Researcher: The target is an ArsR family transcriptional regulator from Aquificota: MMEEQTFENNRWQDEEFLEENADLLKALAHPSRLKIIGFLSSGKKCVKHIWEALDLPQPNVSQHLSVLRNKGILGYKREGSIVCYYIKNKKALEIYKLLLKED

The starting design is an 84-residue minibinder: SEDERLQRLIFKAIDILFDELVKEGKATAKEGKEFAEFAKKFIRAYVAANGGRVPTDAELRFEFMIAFDPENAERVIKIYRRLQ

Computed backbone of the complex, before any changes:
């Protein structure tokens, strides 16, 4: 007889948990936003460096940063006269790392 | 064209903003120059991506909020409106 494994905190019926994590996944579900997460995985970057590194049309970069910032995935701080971004939600970074693993 | 005139006014507003920030001690002279040039490059890329049209006031505010913070976004808009 096979033993079933149960997670100590299996939350499959917890609607708030499901909605929050679905929203997180929706926010990450774009190639440009994954690229931003990957670039920021090494630490805080100021917006000038993000824009230069991503080589994306400028309106797209700002919109993607806004999505990630508004969802709390990125934090930001002012350093002098420019804003710098960092990964605030560690789940987003762990999801990105999982995506790097080969199946 | 009107968009070319407005772009020149946006660039002037950017220069004024960062000159003010340098005088206030919120940026070094080197930083002020670098950030002003970055902001102008940003606006040129926006205009190129949008067929030669300058951003509206709301679009300009949004871009500055993302890159430079809400206070500087409001400051650059006020300067830009004064120049018009």
């Amino acid at each position: 007889m096979m033993e079933e494994q149960t997670f100590e905190n299996n939350r499959w019926q917890d609607e708030e948990f499901l909605e929050e994590n679905a929203d997180l996944l929706k926010a990450l579900a774009h190639p440009s936003r994954l690229k931003i997460i990957g670039f920021l995985s090494s630490g805080k970057k100021c917006v000038k460096h993000i824009w230069e590194a991503l080589d994306l049309p400028q309106p797209n970069v700002s919109q993607h940063l806004s999505v990630l910032r508004n969802k709390g995935i990125l934090g930001y701080k002012r350093e002098g006269s420019i804003v710098c971004y960092y990964i605030k939600n560690k789940k987003a970074l762990e999801i990105y790392k999982l995506l790097l693993k080969e199946d | 064209s009107e968009d070319e005139r407005l772009q020149r006014l946006i660039f002037k507003a950017i220069d004024i903003l960062f000159d003010e920030l340098v005088k206030e001690g919120k940026a070094t002279a080197k930083e002020g120059k670098e950030f002003a040039e970055f902001a102008k490059k940003f606006i040129r890329a926006y205009v190129a991506a949008n067929g030669g049209r300058v951003p509206t006031d709301a679009e300009l505010r949004f871009e500055f909020m993302i890159a430079f913070d809400p206070e500087n976004a409001e400051r650059v808009i006020k300067i830009y409106r004064r120049l018009q």

Where do they meet?

Modeller: The site spans the target's helical residues V47, K48, W51 and Q58 to R69, plus the strands and loop from Y76 to Y85. The binder faces it mainly with helices 2 and 3. Every complex here is a computed model, and every outcome a prediction drawn from it.

Researcher: With the start as the parent sequence, what does L21->V + F35->K do?

Modeller: It comes out far behind in the prediction. In the parent, F35 on helix 2 rests against target S81 and I82, while L21 on helix 1 grazes S81. The variant has no reliable placement. Lost aromatic packing may contribute, but the swaps aren't separated.

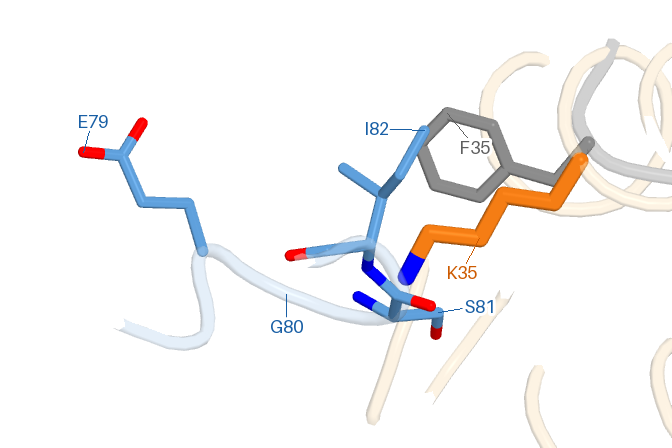
F35->K is laid onto the parent's pose near target E79, G80, S81 and I82, with the old side chain gray, the new orange and target residues blue. Dashes in these pictures mark polar contacts in a single prediction; the text counts only contacts that most of the models share.

Researcher: And A27->F + M65->V?

Modeller: Predicted binding is weaker. Loop residue A27 only brushes target S81, as M65 on helix 3 does target R69 and V83. Such light contacts don't explain the loss, and the variant's position is uncertain.

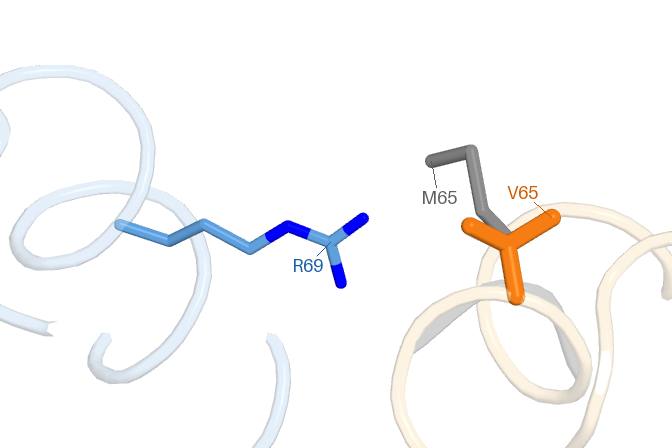
M65->V is shown beside target R69.

Researcher: What about I66->K?

Modeller: A large predicted loss. I66 on helix 3 nestles against target S62, L65 and S66, with a backbone hydrogen bond to target Y85. The variant finds no convincing fit, probably because a charged group suits this snug spot poorly.

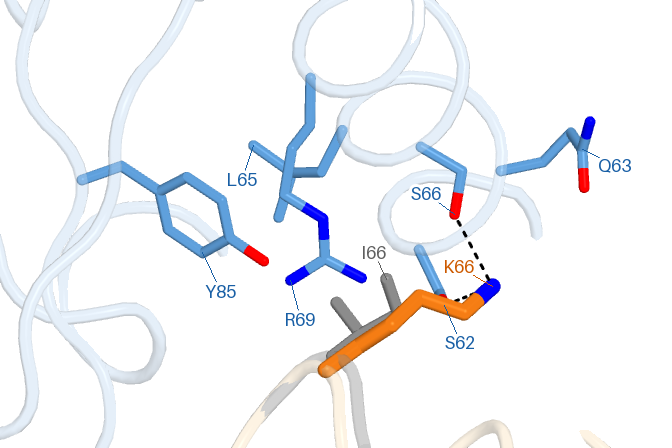
I66->K is shown among target S62, Q63, L65, S66, R69 and Y85.

Researcher: E63->S + I66->L?

Modeller: Predicted binding is much weaker, with no dependable arrangement. E63 on helix 3 hydrogen-bonds to target Q58 and S62, which serine may be too short to reach. Leucine stays hydrophobic but branches differently from isoleucine, so either swap could be responsible.

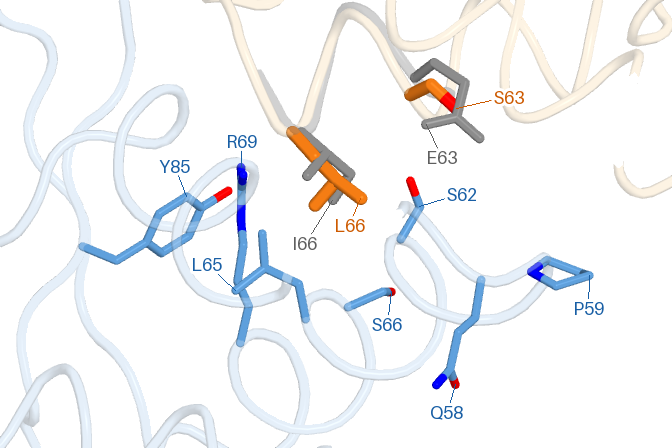
E63->S + I66->L appears with target Q58, S62, L65, S66 and Y85.

Researcher: How does Y46->K + A67->L fare?

Modeller: It comes out level in the prediction. Position 46 on helix 2 still meets target P59. Position 67 on helix 3 keeps its contact with target V47 and its main-chain hydrogen bond to target V83, which needs no particular side chain. Binder E71 loses its salt bridge to target R78.

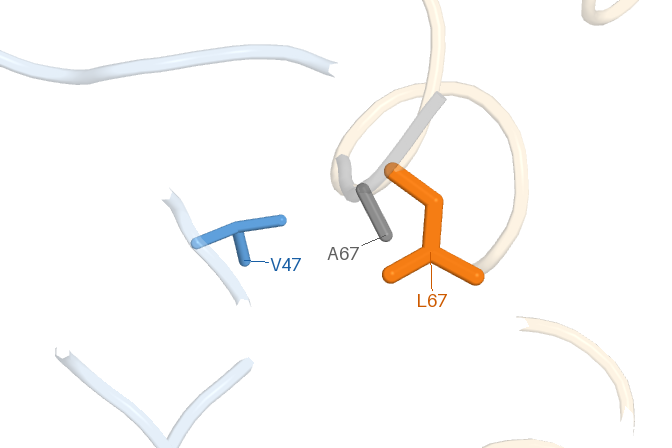
A67->L is shown beside target V47.

Researcher: And E71->F?

Modeller: Predicted binding is essentially unchanged. This helix 4 position gives up the bridge to target R78 and gains no lasting contact, so that bridge looks dispensable here.

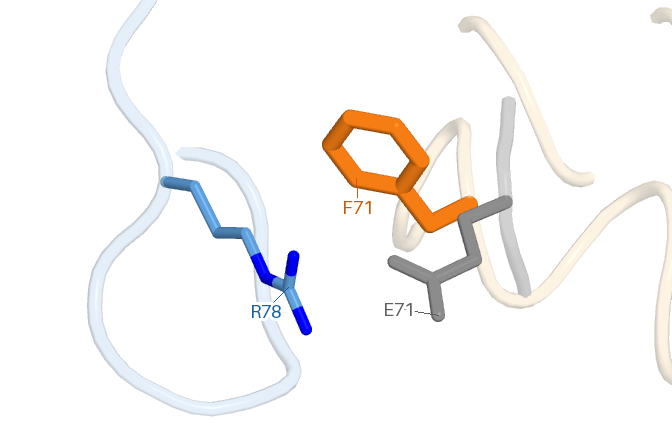
E71->F appears with target R78.

Researcher: A67->I + D69->H?

Modeller: Neither a predicted gain nor a loss. I67 keeps alanine's contacts, and loop residue H69 still leans on target R78 without aspartate's salt bridge. New contacts elsewhere, including binder F18 against target S81, bring no net benefit. The start remains the parent sequence.

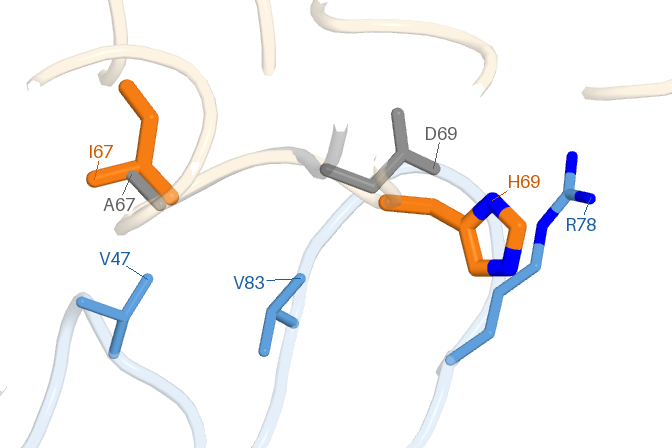
A67->I + D69->H is shown with target V47, R78 and V83.

Researcher: What does F42->M do?

Modeller: It comes out far ahead in the prediction and becomes the parent sequence. F42 on helix 2 presses against target W51 and Q58, whereas methionine only skims W51. Binder Y46 also loses its packing with target P59, and binder E63 its bond to target Q58. Losing contacts doesn't explain a gain; perhaps a flexible chain fits where a rigid ring crowds.

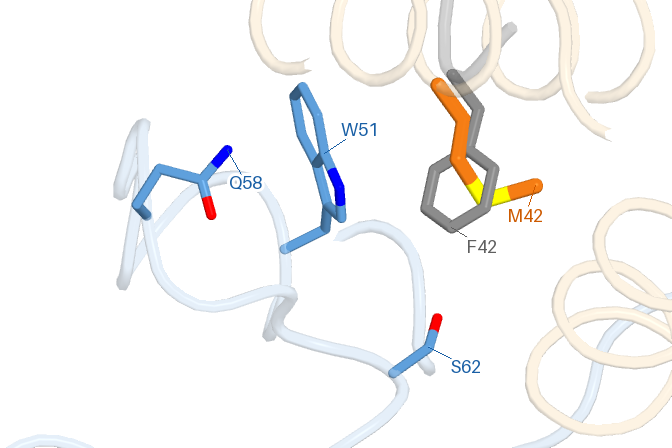
F42->M is shown with target W51, Q58 and S62.

Researcher: And A27->T + Y46->W?

Modeller: Predicted binding is stronger, and both swaps carry forward. T27 brushes target S81 as alanine does, while W46 lightly reaches target P59, where tyrosine has no stable contact. The larger ring may help, though neither swap is isolated.

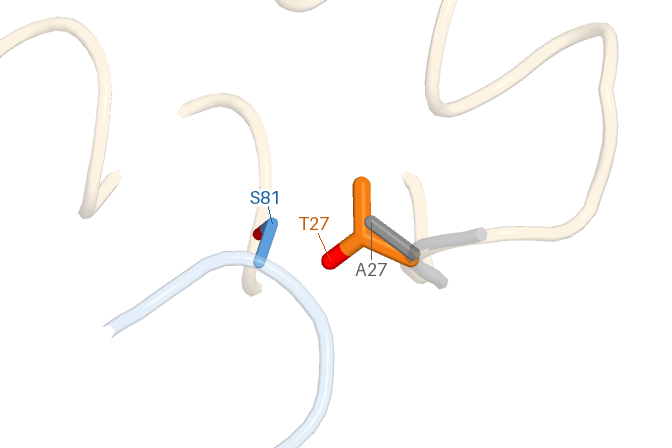
A27->T appears beside target S81.

Researcher: M42->F + E71->D?

Modeller: A predicted loss. In this parent M42 lies against target W51, and phenylalanine adds target Q58 again. D71 preserves the bridge to target R78. Given the earlier single swap, the ring is the likelier cause, despite extra packing by binder K41 and W46.

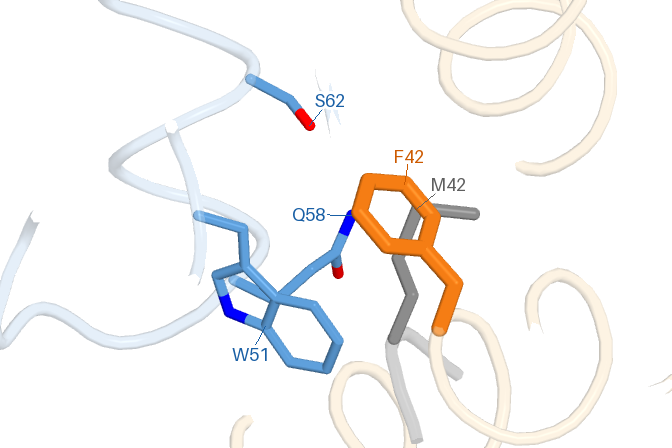
M42->F is shown with target W51, Q58 and S62.

Researcher: What about F38->Y + K41->T, both on helix 2?

Modeller: The variant falls far behind in the prediction. Y38 keeps phenylalanine's contacts with target V47, K48 and W51 and adds I82, while T41 engages target W51 more than lysine does. Binder M42, however, shifts from target W51 to Q58. That shift, or burying a hydroxyl, may be costly.

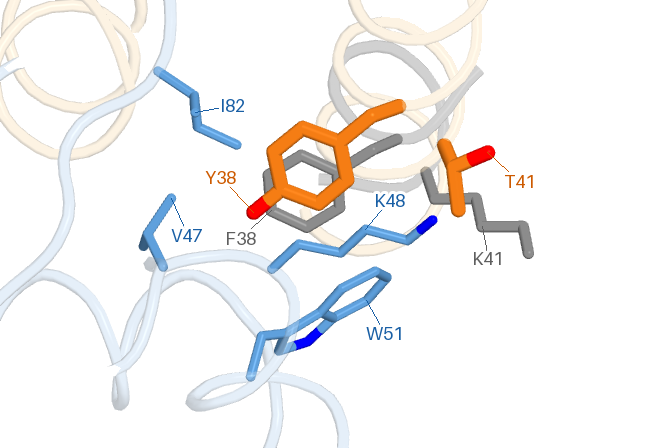
F38->Y + K41->T appears with target V47, K48, W51 and I82.

Researcher: A45->V?

Modeller: Predicted binding stays about the same, so alanine remains. Valine extends this helix 2 position's reach from target W51 to P57, Q58 and P59 as well. There seems to be room, but no reward for filling it.

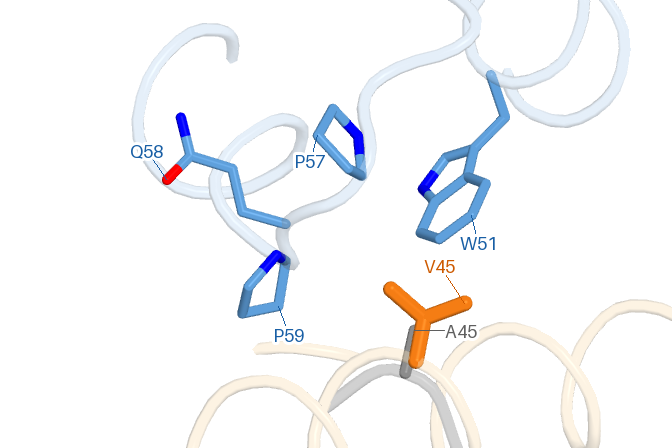
A45->V is shown among target W51, P57, Q58 and P59.

Researcher: And F38->Y + M42->L?

Modeller: A large predicted loss. Y38 hydrogen-bonds to target E52 but leaves V47, and L42 meets target Q58 as well as W51. Binder A45 and A67 lose their packing against target W51 and V47, respectively. Both Y38 variants fare badly, which casts suspicion on the hydroxyl, although each carries another swap.

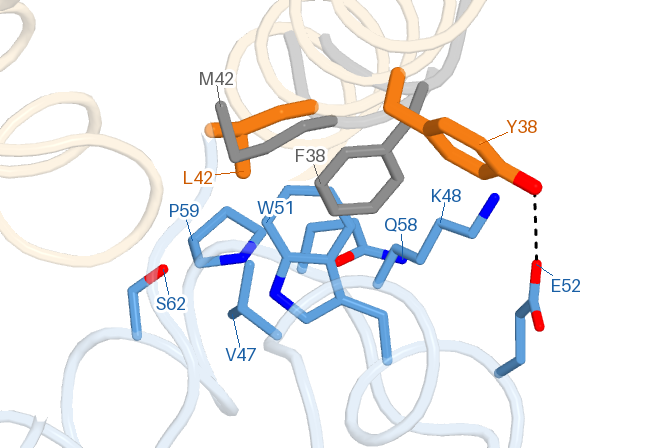
F38->Y + M42->L appears with target V47, K48, W51, E52 and Q58.

Researcher: How about F35->D + M65->D?

Modeller: It comes out ahead in the prediction and is the new parent sequence. D35 retains contact with target I82, hydrogen-bonds to target S81 and forms a salt bridge with target K48. D65 turns methionine's glancing contact into a salt bridge with target R69. Pairing acids with these basic residues plausibly helps, though the credit can't be divided.

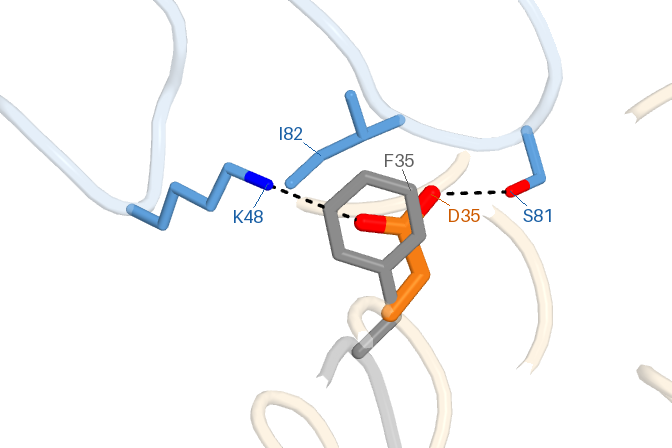
F35->D is shown with target K48, S81 and I82.

Researcher: T28->S + D69->G?

Modeller: A predicted gain, and both loop swaps are kept. Neither residue at 28 holds a target contact. G69 gives up the packing and salt bridge with target R78 and just grazes target V83. The contacts don't explain this; glycine's backbone freedom might ease the turn after helix 3.

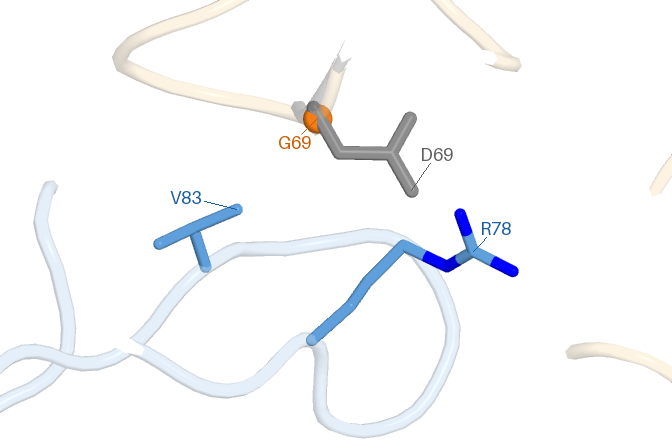
D69->G appears with target R78 and V83.

Researcher: What does T27->I + I66->E do?

Modeller: Predicted binding is weaker. I27 sits more fully against target G80 and S81. E66 gains a hydrogen bond to target Y85 and a bridge to target R69, but leaves target L65, and binder D65 loses its own bridge. The polar contacts seem a poor trade for hydrophobic packing.

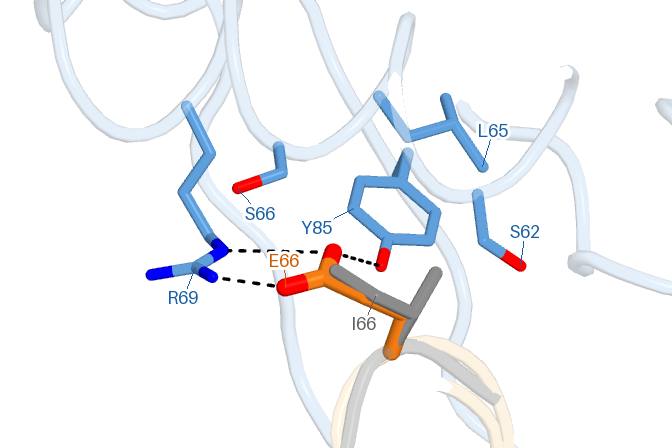
I66->E is shown among target S62, L65, S66, R69 and Y85.

Researcher: And D35->L + I66->N?

Modeller: It comes out behind in the prediction. L35 replaces the hydrogen bond to target S81 with packing against S81 and I82. N66 adds a bond to target Y85 but loses target L65 and S66, and binder D65's bridge disappears again. This fits a preference for isoleucine at 66, though L35 may contribute.

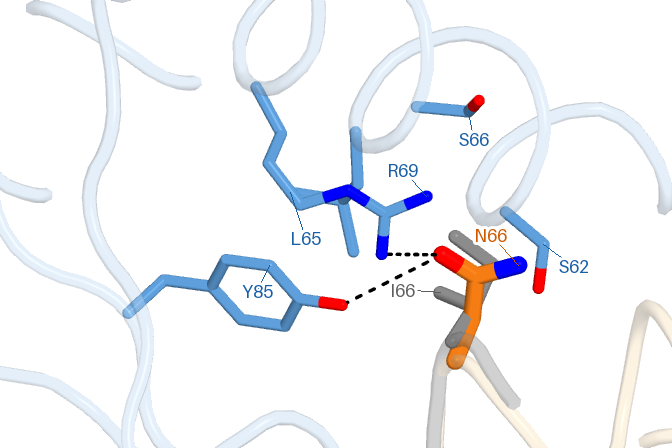
I66->N appears among target S62, L65, S66, R69 and Y85.

Researcher: F68->L + G69->A?

Modeller: This is a predicted loss. F68 on helix 3 rests on target I82, which leucine only skims, and binder F38 loses that contact too. A69 gains packing with target R78 and a main-chain bond to target S81. Less cover over target I82, a stiffer loop, or both may be responsible.

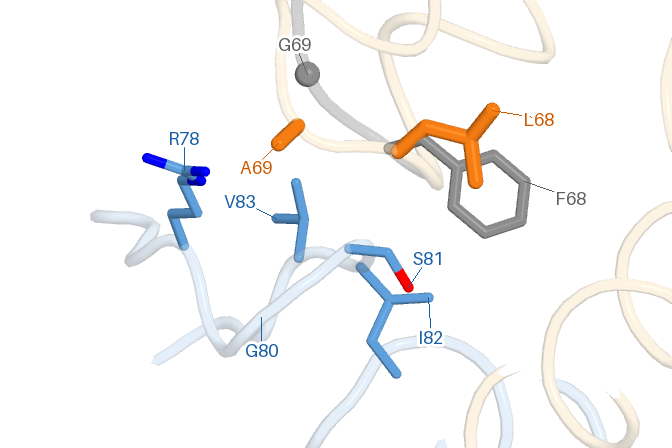
F68->L + G69->A is shown with target R78, G80, S81, I82 and V83.

Researcher: Which design is best overall?

Modeller: The one carrying A27->T + T28->S + F35->D + F42->M + Y46->W + M65->D + D69->G. Its interface is confidently modelled, and its predicted binding is far stronger than the start's: SEDERLQRLIFKAIDILFDELVKEGKTSAKEGKEDAEFAKKMIRAWVAANGGRVPTDAELRFEFDIAFGPENAERVIKIYRRLQ

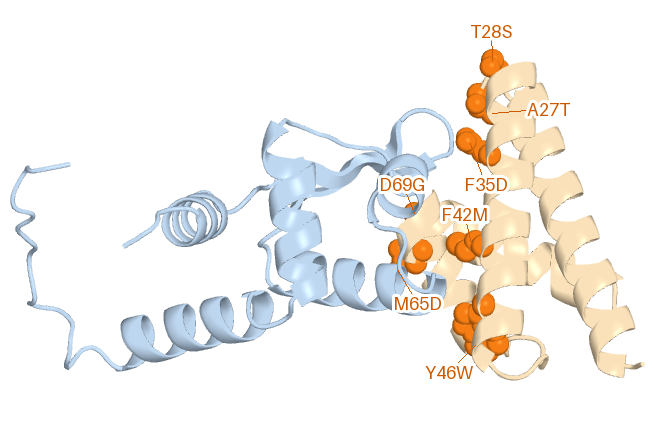
The whole final complex shows the target in pale blue and the binder in pale orange, with side chains that differ from the start as orange spheres.

Researcher: So what does this target want from a binder?

Modeller: The predictions favor well-fitted hydrophobic side chains: I66 against target S62, L65 and S66, F38 against target V47, K48 and W51, flexible M42 on target W51, and F68 on target I82. Backbone bonds from binder 66 and 67 hold the target strand at Y85 and V83.

Around these, they favor D65 near target R69, D35 and E63 hydrogen-bonding to target S81 and S62 respectively, W46 by target P59, and glycine at 69. Those preferences, like F38 and F68, rest on paired swaps. Salt bridges to target R78 appear optional.

On the binder, the predictions argue against charged or polar residues at 66, phenylalanine at 42, probably tyrosine at 38 and possibly lysine at 35. Fit appears to matter more than added contacts.